# Fitting an antibody to a helix-turn-helix protein

The surface this antibody covers is made of helices and a short loop, with hydrophobic patches set among charged side chains. It belongs to a helix-turn-helix DNA binding domain protein, and the binder is an Fv, a pair of heavy-chain and light-chain variable domains.

Target sequence: MLSTGATISRTVENLLAIMVSEDRDRLAGSTVRRVYSEKLKALATHLGVSEAYLPRKIQAGTWDAKELDQLAEFFEMWPGDFVPGPGDAETETEKA

Starting design: VH: EVQLLESGGGLVQPGGSLRLSCAASGFTSVSPADSWVRQAPGKGLEWVSAISYRGDKTYYADSVKGRFTISRDNSKNTLYLQMNSLRDEDTAVYYCAKTILLFGFILRVDWGQGTLVTVSS VL: DIQMTQSPSSLSASVGDRVTITCQASQDIGENLNWYQQRPGKAPKLLIFEVDNLQTGVPSRFSGSGSGTDFTFTISSLQPEDIATYYCQQDYSYPRTFGQGTKLEIK

The predicted pose of the binder on its target:
Amino acid sequence: MLSTGATISRTVENLLAIMVSEDRDRLAGSTVRRVYSEKLKALATHLGVSEAYLPRKIQAGTWDAKELDQLAEFFEMWPGDFVPGPGDAETETEKA
Amino acid sequence: EVQLLESGGGLVQPGGSLRLSCAASGFTSVSPADSWVRQAPGKGLEWVSAISYRGDKTYYADSVKGRFTISRDNSKNTLYLQMNSLRDEDTAVYYCAKTILLFGFILRVDWGQGTLVTVSS
Amino acid sequence: DIQMTQSPSSLSASVGDRVTITCQASQDIGENLNWYQQRPGKAPKLLIFEVDNLQTGVPSRFSGSGSGTDFTFTISSLQPEDIATYYCQQDYSYPRTFGQGTKLEIK
């Protein structure tokens, strides 16, 4: 079982991969490498960190509540979606 | 460690229907783009269909458009291909292919072992 | 639709030979070109993505080059286990099209 920070980081990596794939489909002609680099830059800017620091932050898994809100905003999701519990997000929402 | 298992192939008459499934296990990363690729006996690879992660974008080869429907269920990590109005030329081994983009720009494509669809009288 | 034309359709070579396969796209696809290997009776396997990026675990004797419409796949020193059919594939746009394949045999 991953720590909460590692789980958030894994979700970020997965969402980046989805976003890159969707943007490539929309922007025919761009390579995966180019689109991936652009998305990393955009995320770093959104979080207010350098592009060089972002990979280390993801690897370290040190996320605070403000950063969770920023991730949710960037990926157009709810902060709770980054911290999956024992069930999926739909199940967690119903259990309140 | 990842395994992809296609199922649902078989023998069917022209005009018939089949539903293919591709179940994934052992995945630790999401598959943002999934596709079906087929190969007629003794022939080359033919791309058939693809679907976005959210399932809201679907794409088809002209040869199957209007007859085949791709879908996915992310909660079951399963990809589907509904094949209707089957024709002799649809006879092929059908592979599912799942594209994985790992952190650090490492692209991987995982393939199932294929399921045979035979369309004949 | 973008047509991908491979040359040659089949090839016989000896162990240790340099093998070259070419792929031509019907329009400029930039660097959106992948190479697949399919051994007899097996599913395809991605070898090279985006022209010249080797997949993890692929031996360094495999390489790719090109851009735009003309692409080359090279095996620097053919090994017995390289017997397969090789396909190029564009992923510039949908539909994602494959070349017709190049069957490689050992003489």

Every structure and change in binding here is predicted, not measured. Residues are numbered sequentially along each chain rather than by an antibody scheme. Each variant is built on, and compared with, the best design so far, which I call the working design.

## 1. Should I worry about heavy-chain p.Tyr53Arg, or welcome it?

Worry, as binding is predicted to worsen sharply. Tyr53, in CDR-H2, packs against target Ile18, while the arginine variant has no reliable pose. A charged, flexible side chain is probably a poor partner for that hydrophobic spot.

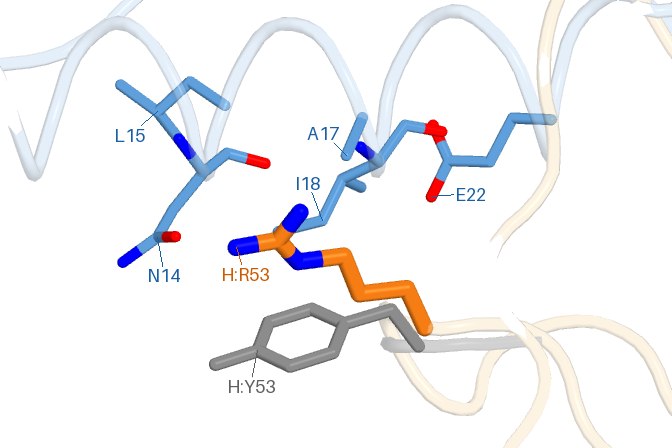
Heavy-chain p.Tyr53Arg is overlaid on the earlier pose near target Ile18 and Glu22, with the old side chain gray, the new one orange and target residues blue. The close-ups each come from a single predicted structure, whose polar contacts are dashed; the discussion ignores those that don't recur across predictions.

## 2. What happens to binding with heavy-chain p.Phe105His and light-chain p.Tyr94Asn?

It likely falls a long way. Phe105, in CDR-H3, lies against target Val32, Arg33 and Tyr36, and Tyr94, in CDR-L3, packs and hydrogen-bonds with target Asp25. With smaller, more polar replacements, the complex cannot be modelled confidently. Either loss could be responsible.

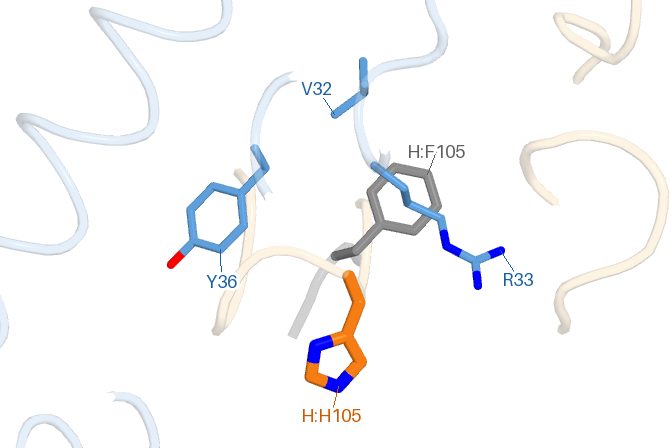
Heavy-chain p.Phe105His is shown with target Val32, Arg33 and Tyr36.

## 3. What is the effect of heavy-chain p.Ile106Leu and light-chain p.Asn53Ser?

Positive, by prediction. In CDR-L2, Asn53 only grazes target Arg33, whereas the shorter serine hydrogen-bonds to it. Neither residue at heavy-chain 106 makes a steady contact. Elsewhere, light-chain Asn32 gains a bond to the backbone of target Ser30, and heavy-chain Pro32 loses its packing. The serine's bond is a plausible cause, though untested alone, and both changes join the working design.

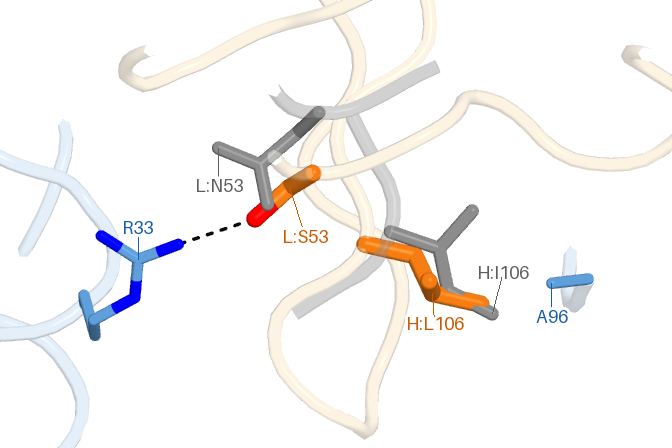
Light-chain p.Asn53Ser and heavy-chain p.Ile106Leu are shown with target Arg33 and Ala96.

## 4. Is light-chain p.Asn32Asp cause for hope or concern?

Concern, with a large predicted loss. Asn32, in CDR-L1, rests on target Gly29 and hydrogen-bonds to the Ser30 backbone. The aspartate variant finds no convincing pose. Aspartate has nearly the same shape, so the added charge or the missing hydrogen-bond donor may be the trouble.

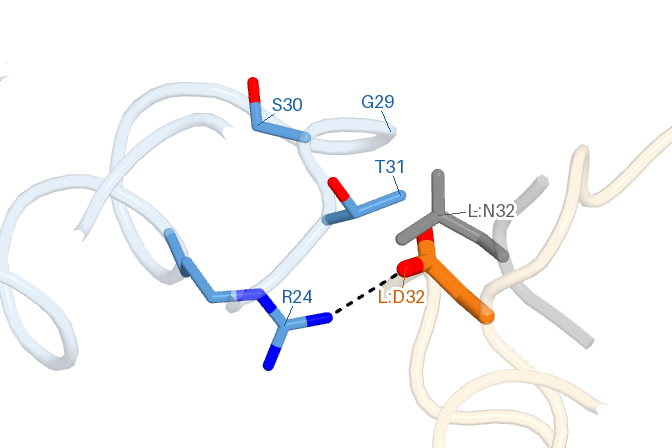
Light-chain p.Asn32Asp is shown with target Arg24, Gly29, Ser30 and Thr31.

## 5. Where does binding go with heavy-chain p.Lys57Arg?

It likely goes up. Lys57, in CDR-H2, has no lasting contact, while arginine packs against target Arg26. Arginines can stack their flat ends, but this also brings like charges together, so the contacts only partly explain the gain. Arg57 is carried forward.

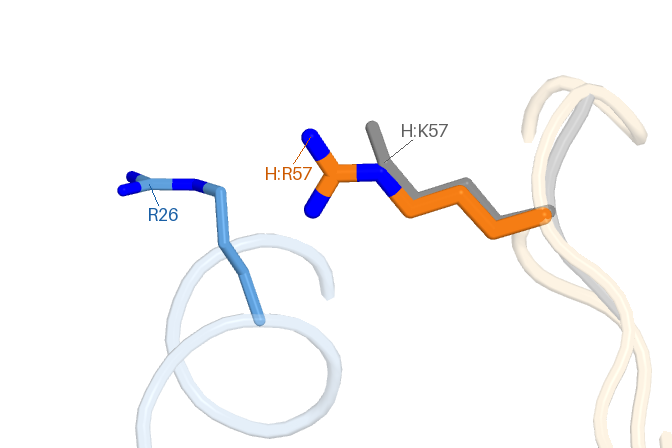
Heavy-chain p.Lys57Arg is shown with target Arg26.

## 6. What is the net effect of heavy-chain p.Leu102Thr and light-chain p.Ser93Asn?

Roughly neutral, in the model. Heavy-chain 102 brushes target Tyr36 before and after, with threonine also brushing Glu13. Light-chain 93 stays at the fringe of target Ala28. As the pose shifts, heavy-chain Val30 gains contacts while Arg57 and Phe105 lose some, perhaps an even trade. The working design stays as it is.

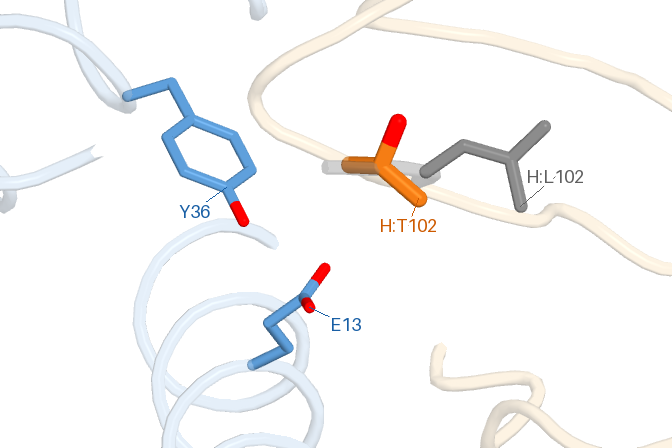
Heavy-chain p.Leu102Thr is shown with target Glu13 and Tyr36.

## 7. Should I welcome or fear heavy-chain p.Arg57Gln with light-chain p.Glu50Tyr/p.Asp52Lys/p.Tyr92Ser?

Fear it, since predicted binding drops steeply. Light-chain Glu50 and Asp52 both form salt bridges with target Arg33, and the variant removes both acids and adds a positive charge. It also gives up the Tyr92 ring on target Ala28 and Gly29, and the heavy-chain arginine beside target Arg26. No dependable pose emerges, and the blame cannot be divided.

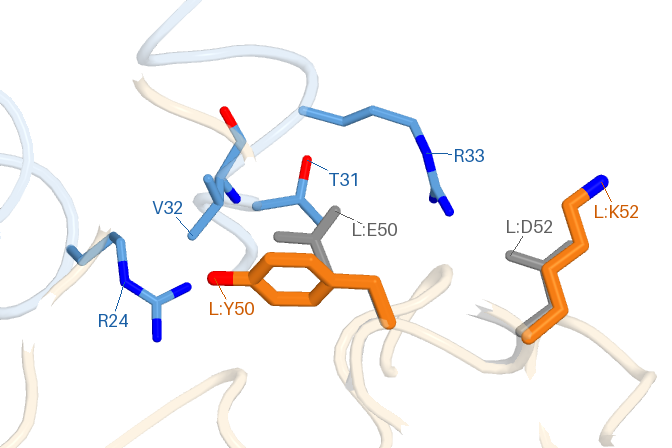
Light-chain p.Glu50Tyr/p.Asp52Lys is overlaid on the earlier pose near target Thr31, Val32 and Arg33.

## 8. What happens to binding in the light-chain p.Glu50Pro/p.Tyr92Pro variant?

It likely goes far down. Glu50 hydrogen-bonds to the backbone of target Val32 and Arg33, and Tyr92 pairs backbone to backbone with target Gly29. Proline has no backbone NH or polar side chain and restricts loop shape, which may be why the variant has no trustworthy pose.

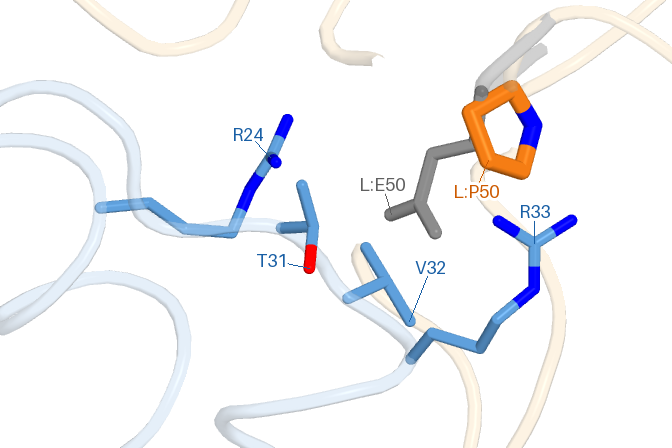
Light-chain p.Glu50Pro is overlaid on the earlier pose near target Thr31, Val32 and Arg33.

## 9. How does heavy-chain p.Ser52Asn affect binding?

Negatively, the prediction says. Ser52, in CDR-H2, just reaches target Asp25, and asparagine skims both Glu22 and Asp25 without bonding. Heavy-chain Val30 gains contacts, while Phe105 loses target Leu40. The contacts give no clear reason, though this position may favor a small residue.

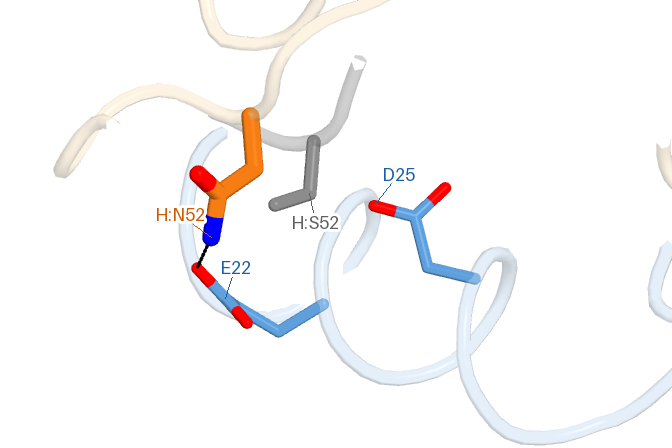
Heavy-chain p.Ser52Asn is shown with target Glu22 and Asp25.

## 10. Is heavy-chain p.Ser52Tyr/p.Tyr53Ile/p.Gly104Arg with light-chain p.Ser53Thr good news or bad?

Bad, as binding is expected to be much weaker. Tyr52 gains packing on target Glu22 and Asp25 and a bond to Asp25. Ile53 keeps the contact with target Ile18, and light-chain Thr53 keeps the bond to Arg33. Arg104 grazes target Gln59, where glycine grazed Tyr36.

However, the pose moves. Heavy-chain Tyr59 leaves target Asp25, and Phe105 leaves Ser37 and Leu40. Added bulk may win local contacts at the expense of the overall fit.

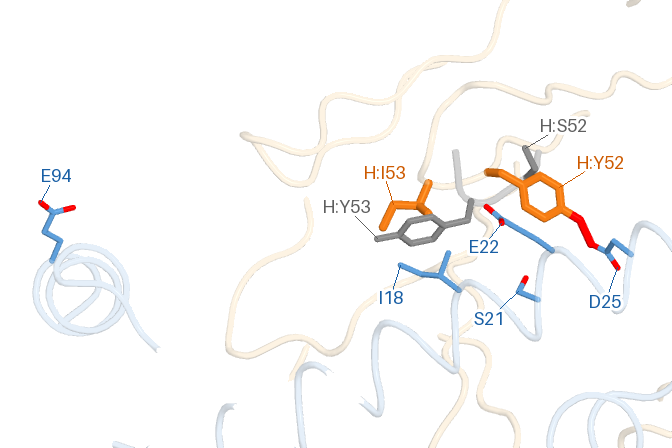
Heavy-chain p.Ser52Tyr/p.Tyr53Ile is shown with target Ile18, Ser21, Glu22 and Asp25.

## 11. What becomes of binding with heavy-chain p.Phe103Leu?

It likely goes down. In CDR-H3, the Phe103 ring spans target Glu13, Tyr36, Pro55 and Ile58, but leucine retains only Glu13. Both are hydrophobic, so this pocket seems to need the ring's reach and flat face.

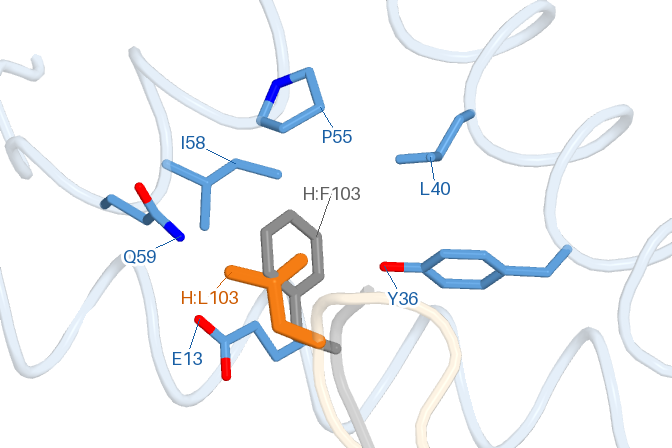
Heavy-chain p.Phe103Leu is shown with target Glu13, Tyr36, Pro55 and Ile58.

## 12. What is the effect of light-chain p.Glu50Asp/p.Tyr92Arg?

Strongly negative, as modelled. Asp50 still bonds to the backbone of target Val32 and Arg33 but loses the Arg33 salt bridge, perhaps because it is one carbon shorter. Arg92 touches target Gly29 without tyrosine's backbone bond or its packing on Ala28. The pose shifts too, and light-chain Glu31 loses its own bridge to Arg33. Either change could be at fault.

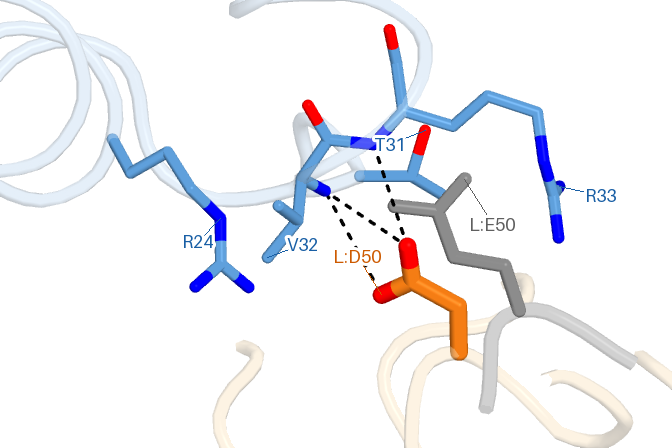
Light-chain p.Glu50Asp is shown with target Thr31, Val32 and Arg33.

## 13. Should heavy-chain p.Phe105Tyr with light-chain p.Ser93Ala/p.Tyr94Thr/p.Arg96Tyr please me or worry me?

It should worry you, as the computed loss is large. Tyr105 holds target Arg33 and Tyr36 but lets go of Ser37 and Leu40. Thr94 loses tyrosine's packing and bond with target Asp25, while light-chain 93 and 96 have only marginal contacts to lose. As in variant 2, heavy-chain 105 and light-chain 94 change together, so their effects cannot be separated.

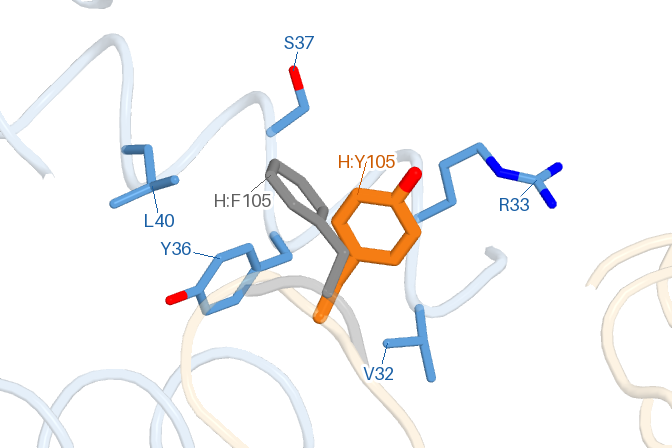
Heavy-chain p.Phe105Tyr is shown with target Arg33, Tyr36, Ser37 and Leu40.

## 14. What happens to binding with heavy-chain p.Thr28Asn and light-chain p.Glu31Gly/p.Tyr94His/p.Arg96Trp?

It likely drops a great deal. Asn28, in CDR-H1, gains packing on target Arg10, His94 preserves the contacts with Asp25, and Trp96 is as peripheral as arginine was. But Gly31 cannot form glutamate's salt bridge to target Arg33, and light-chain Asp52 loses its bridge as well. A weakened acidic cluster is a plausible explanation.

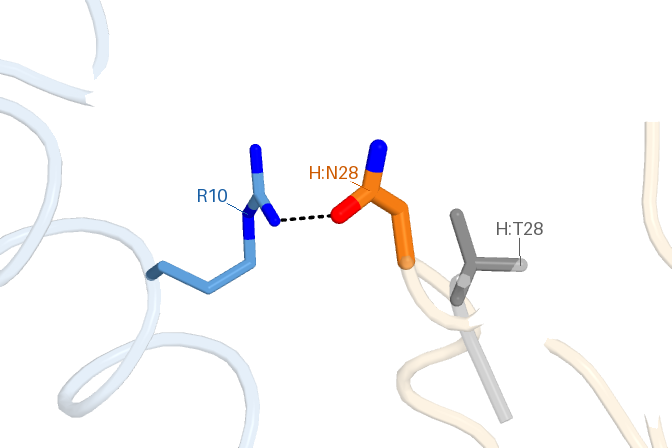
Heavy-chain p.Thr28Asn is shown with target Arg10.

## 15. Briefly, what is the effect of heavy-chain p.Ser52Arg/p.Gly104Asp?

Very negative, by prediction. Arg52 trades serine's light touch on target Asp25 for packing on Glu22, without forming a salt bridge. Asp104 loses glycine's faint contact with target Tyr36. The binder shifts, and heavy-chain Arg57 and Tyr59 lose their packing. Both positions may be short of room.

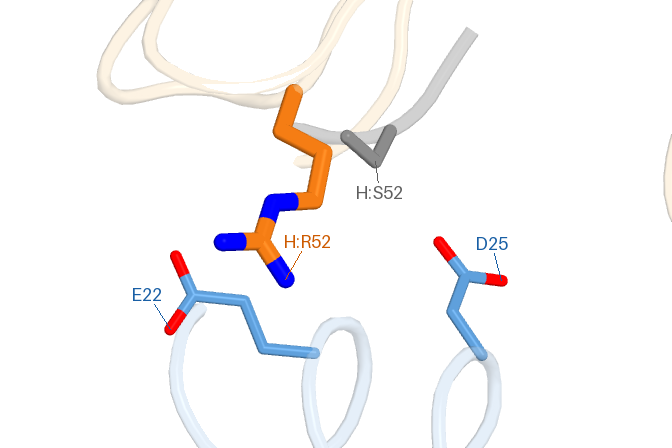
Heavy-chain p.Ser52Arg is shown with target Glu22 and Asp25.

## 16. Is heavy-chain p.Ser52Asp/p.Tyr59His/p.Phe105Tyr with light-chain p.Asp52Gly reason for worry or hope?

Worry, because binding is predicted to worsen. His59 adds a hydrogen bond to target Asp25, but heavy-chain Asp52 puts a like charge beside that same residue. Tyr105 again misses target Leu40, and light-chain Gly52 gives up the Arg33 salt bridge. In the shifted pose, these costs seem to outweigh the new bond and some extra CDR-H1 packing.

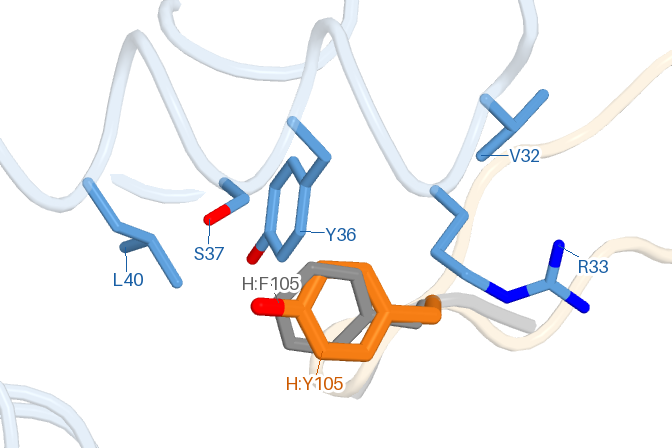
Heavy-chain p.Phe105Tyr is shown with target Arg33, Tyr36, Ser37 and Leu40.

## 17. What happens to binding with heavy-chain p.Ser29Phe/p.Arg54Tyr/p.Gly104Ser and light-chain p.Arg96Tyr?

It likely goes up. Phe29 packs on target Arg10, where serine had no steady contact. Tyr54 lies against target Ile18, whereas arginine only skimmed Glu22. Ser104 makes no lasting contact, and light-chain Tyr96 brushes target Asp25 but no longer Arg24.

The pose shifts, bringing heavy-chain Val30 onto target Asn14 and Ile18 and taking Arg57 off Arg26. Broader coverage of this helix may explain the gain, though no change is isolated. All four are kept.

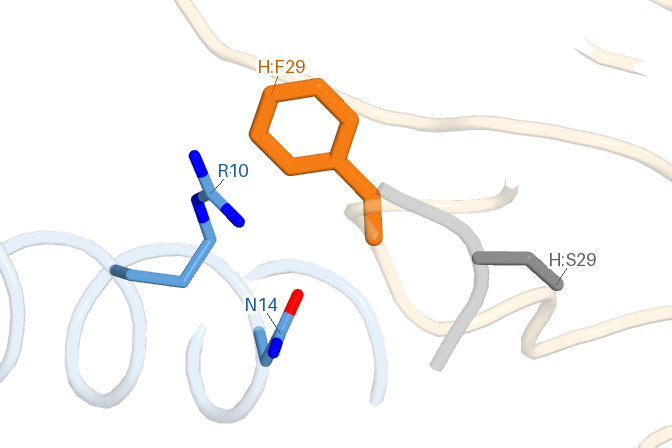
Heavy-chain p.Ser29Phe is shown with target Arg10 and Asn14, with the old binder laid onto the new pose.

## What this target wants

Variant 17 is the best design overall, with a confidently modelled interface and predicted binding far better than at the start. It carries heavy-chain p.Ser29Phe/p.Arg54Tyr/p.Lys57Arg/p.Gly104Ser/p.Ile106Leu and light-chain p.Asn53Ser/p.Arg96Tyr.

Final design: VH: EVQLLESGGGLVQPGGSLRLSCAASGFTFVSPADSWVRQAPGKGLEWVSAISYYGDRTYYADSVKGRFTISRDNSKNTLYLQMNSLRDEDTAVYYCAKTILLFSFLLRVDWGQGTLVTVSS VL: DIQMTQSPSSLSASVGDRVTITCQASQDIGENLNWYQQRPGKAPKLLIFEVDSLQTGVPSRFSGSGSGTDFTFTISSLQPEDIATYYCQQDYSYPYTFGQGTKLEIK

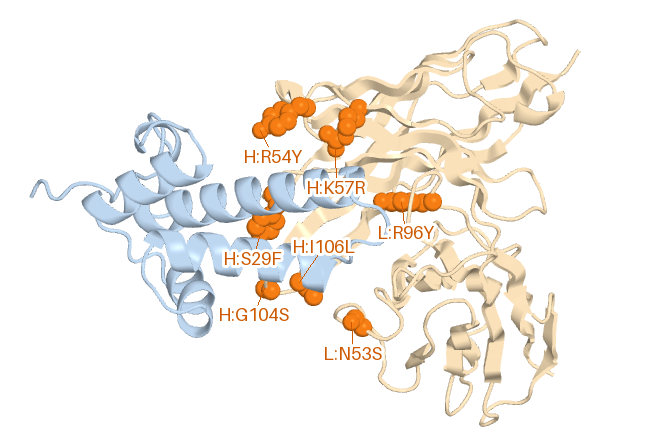
The final complex has the target in pale blue and the binder in pale orange, with side chains that differ from the start as orange spheres.

The predictions favor hydrophobic and aromatic heavy-chain residues along the helix from target Arg10 to Ser21, supplied by Phe29, Val30, Pro32, Tyr53 and Tyr54. In CDR-H3, they favor Leu101 against target Val20 and Val32, and an aromatic ring at 103 reaching Tyr36, Pro55 and Ile58. In the final pose, Leu106 takes over from Phe105 on target Val32, Arg33 and Tyr36.

Around the charged patches, they favor complementary partners. Light-chain Glu50 and Ser53 hold target Arg33, and Asp91 pairs with Arg24. Heavy-chain Arg57 ends up bridging target Glu22 and Asp25, and light-chain Tyr94 also bonds to Asp25. Neutral light-chain Asn32 and Tyr92 secure the backbone of the target loop at Gly29 and Ser30.

The predictions argue against enlarging heavy-chain Ser52, shrinking Phe103, or adding charge at heavy-chain 53 or light-chain 32. Variants with a charged residue at heavy-chain 104, or with fewer acids facing target Arg33, also fare poorly, although those changes always come alongside others.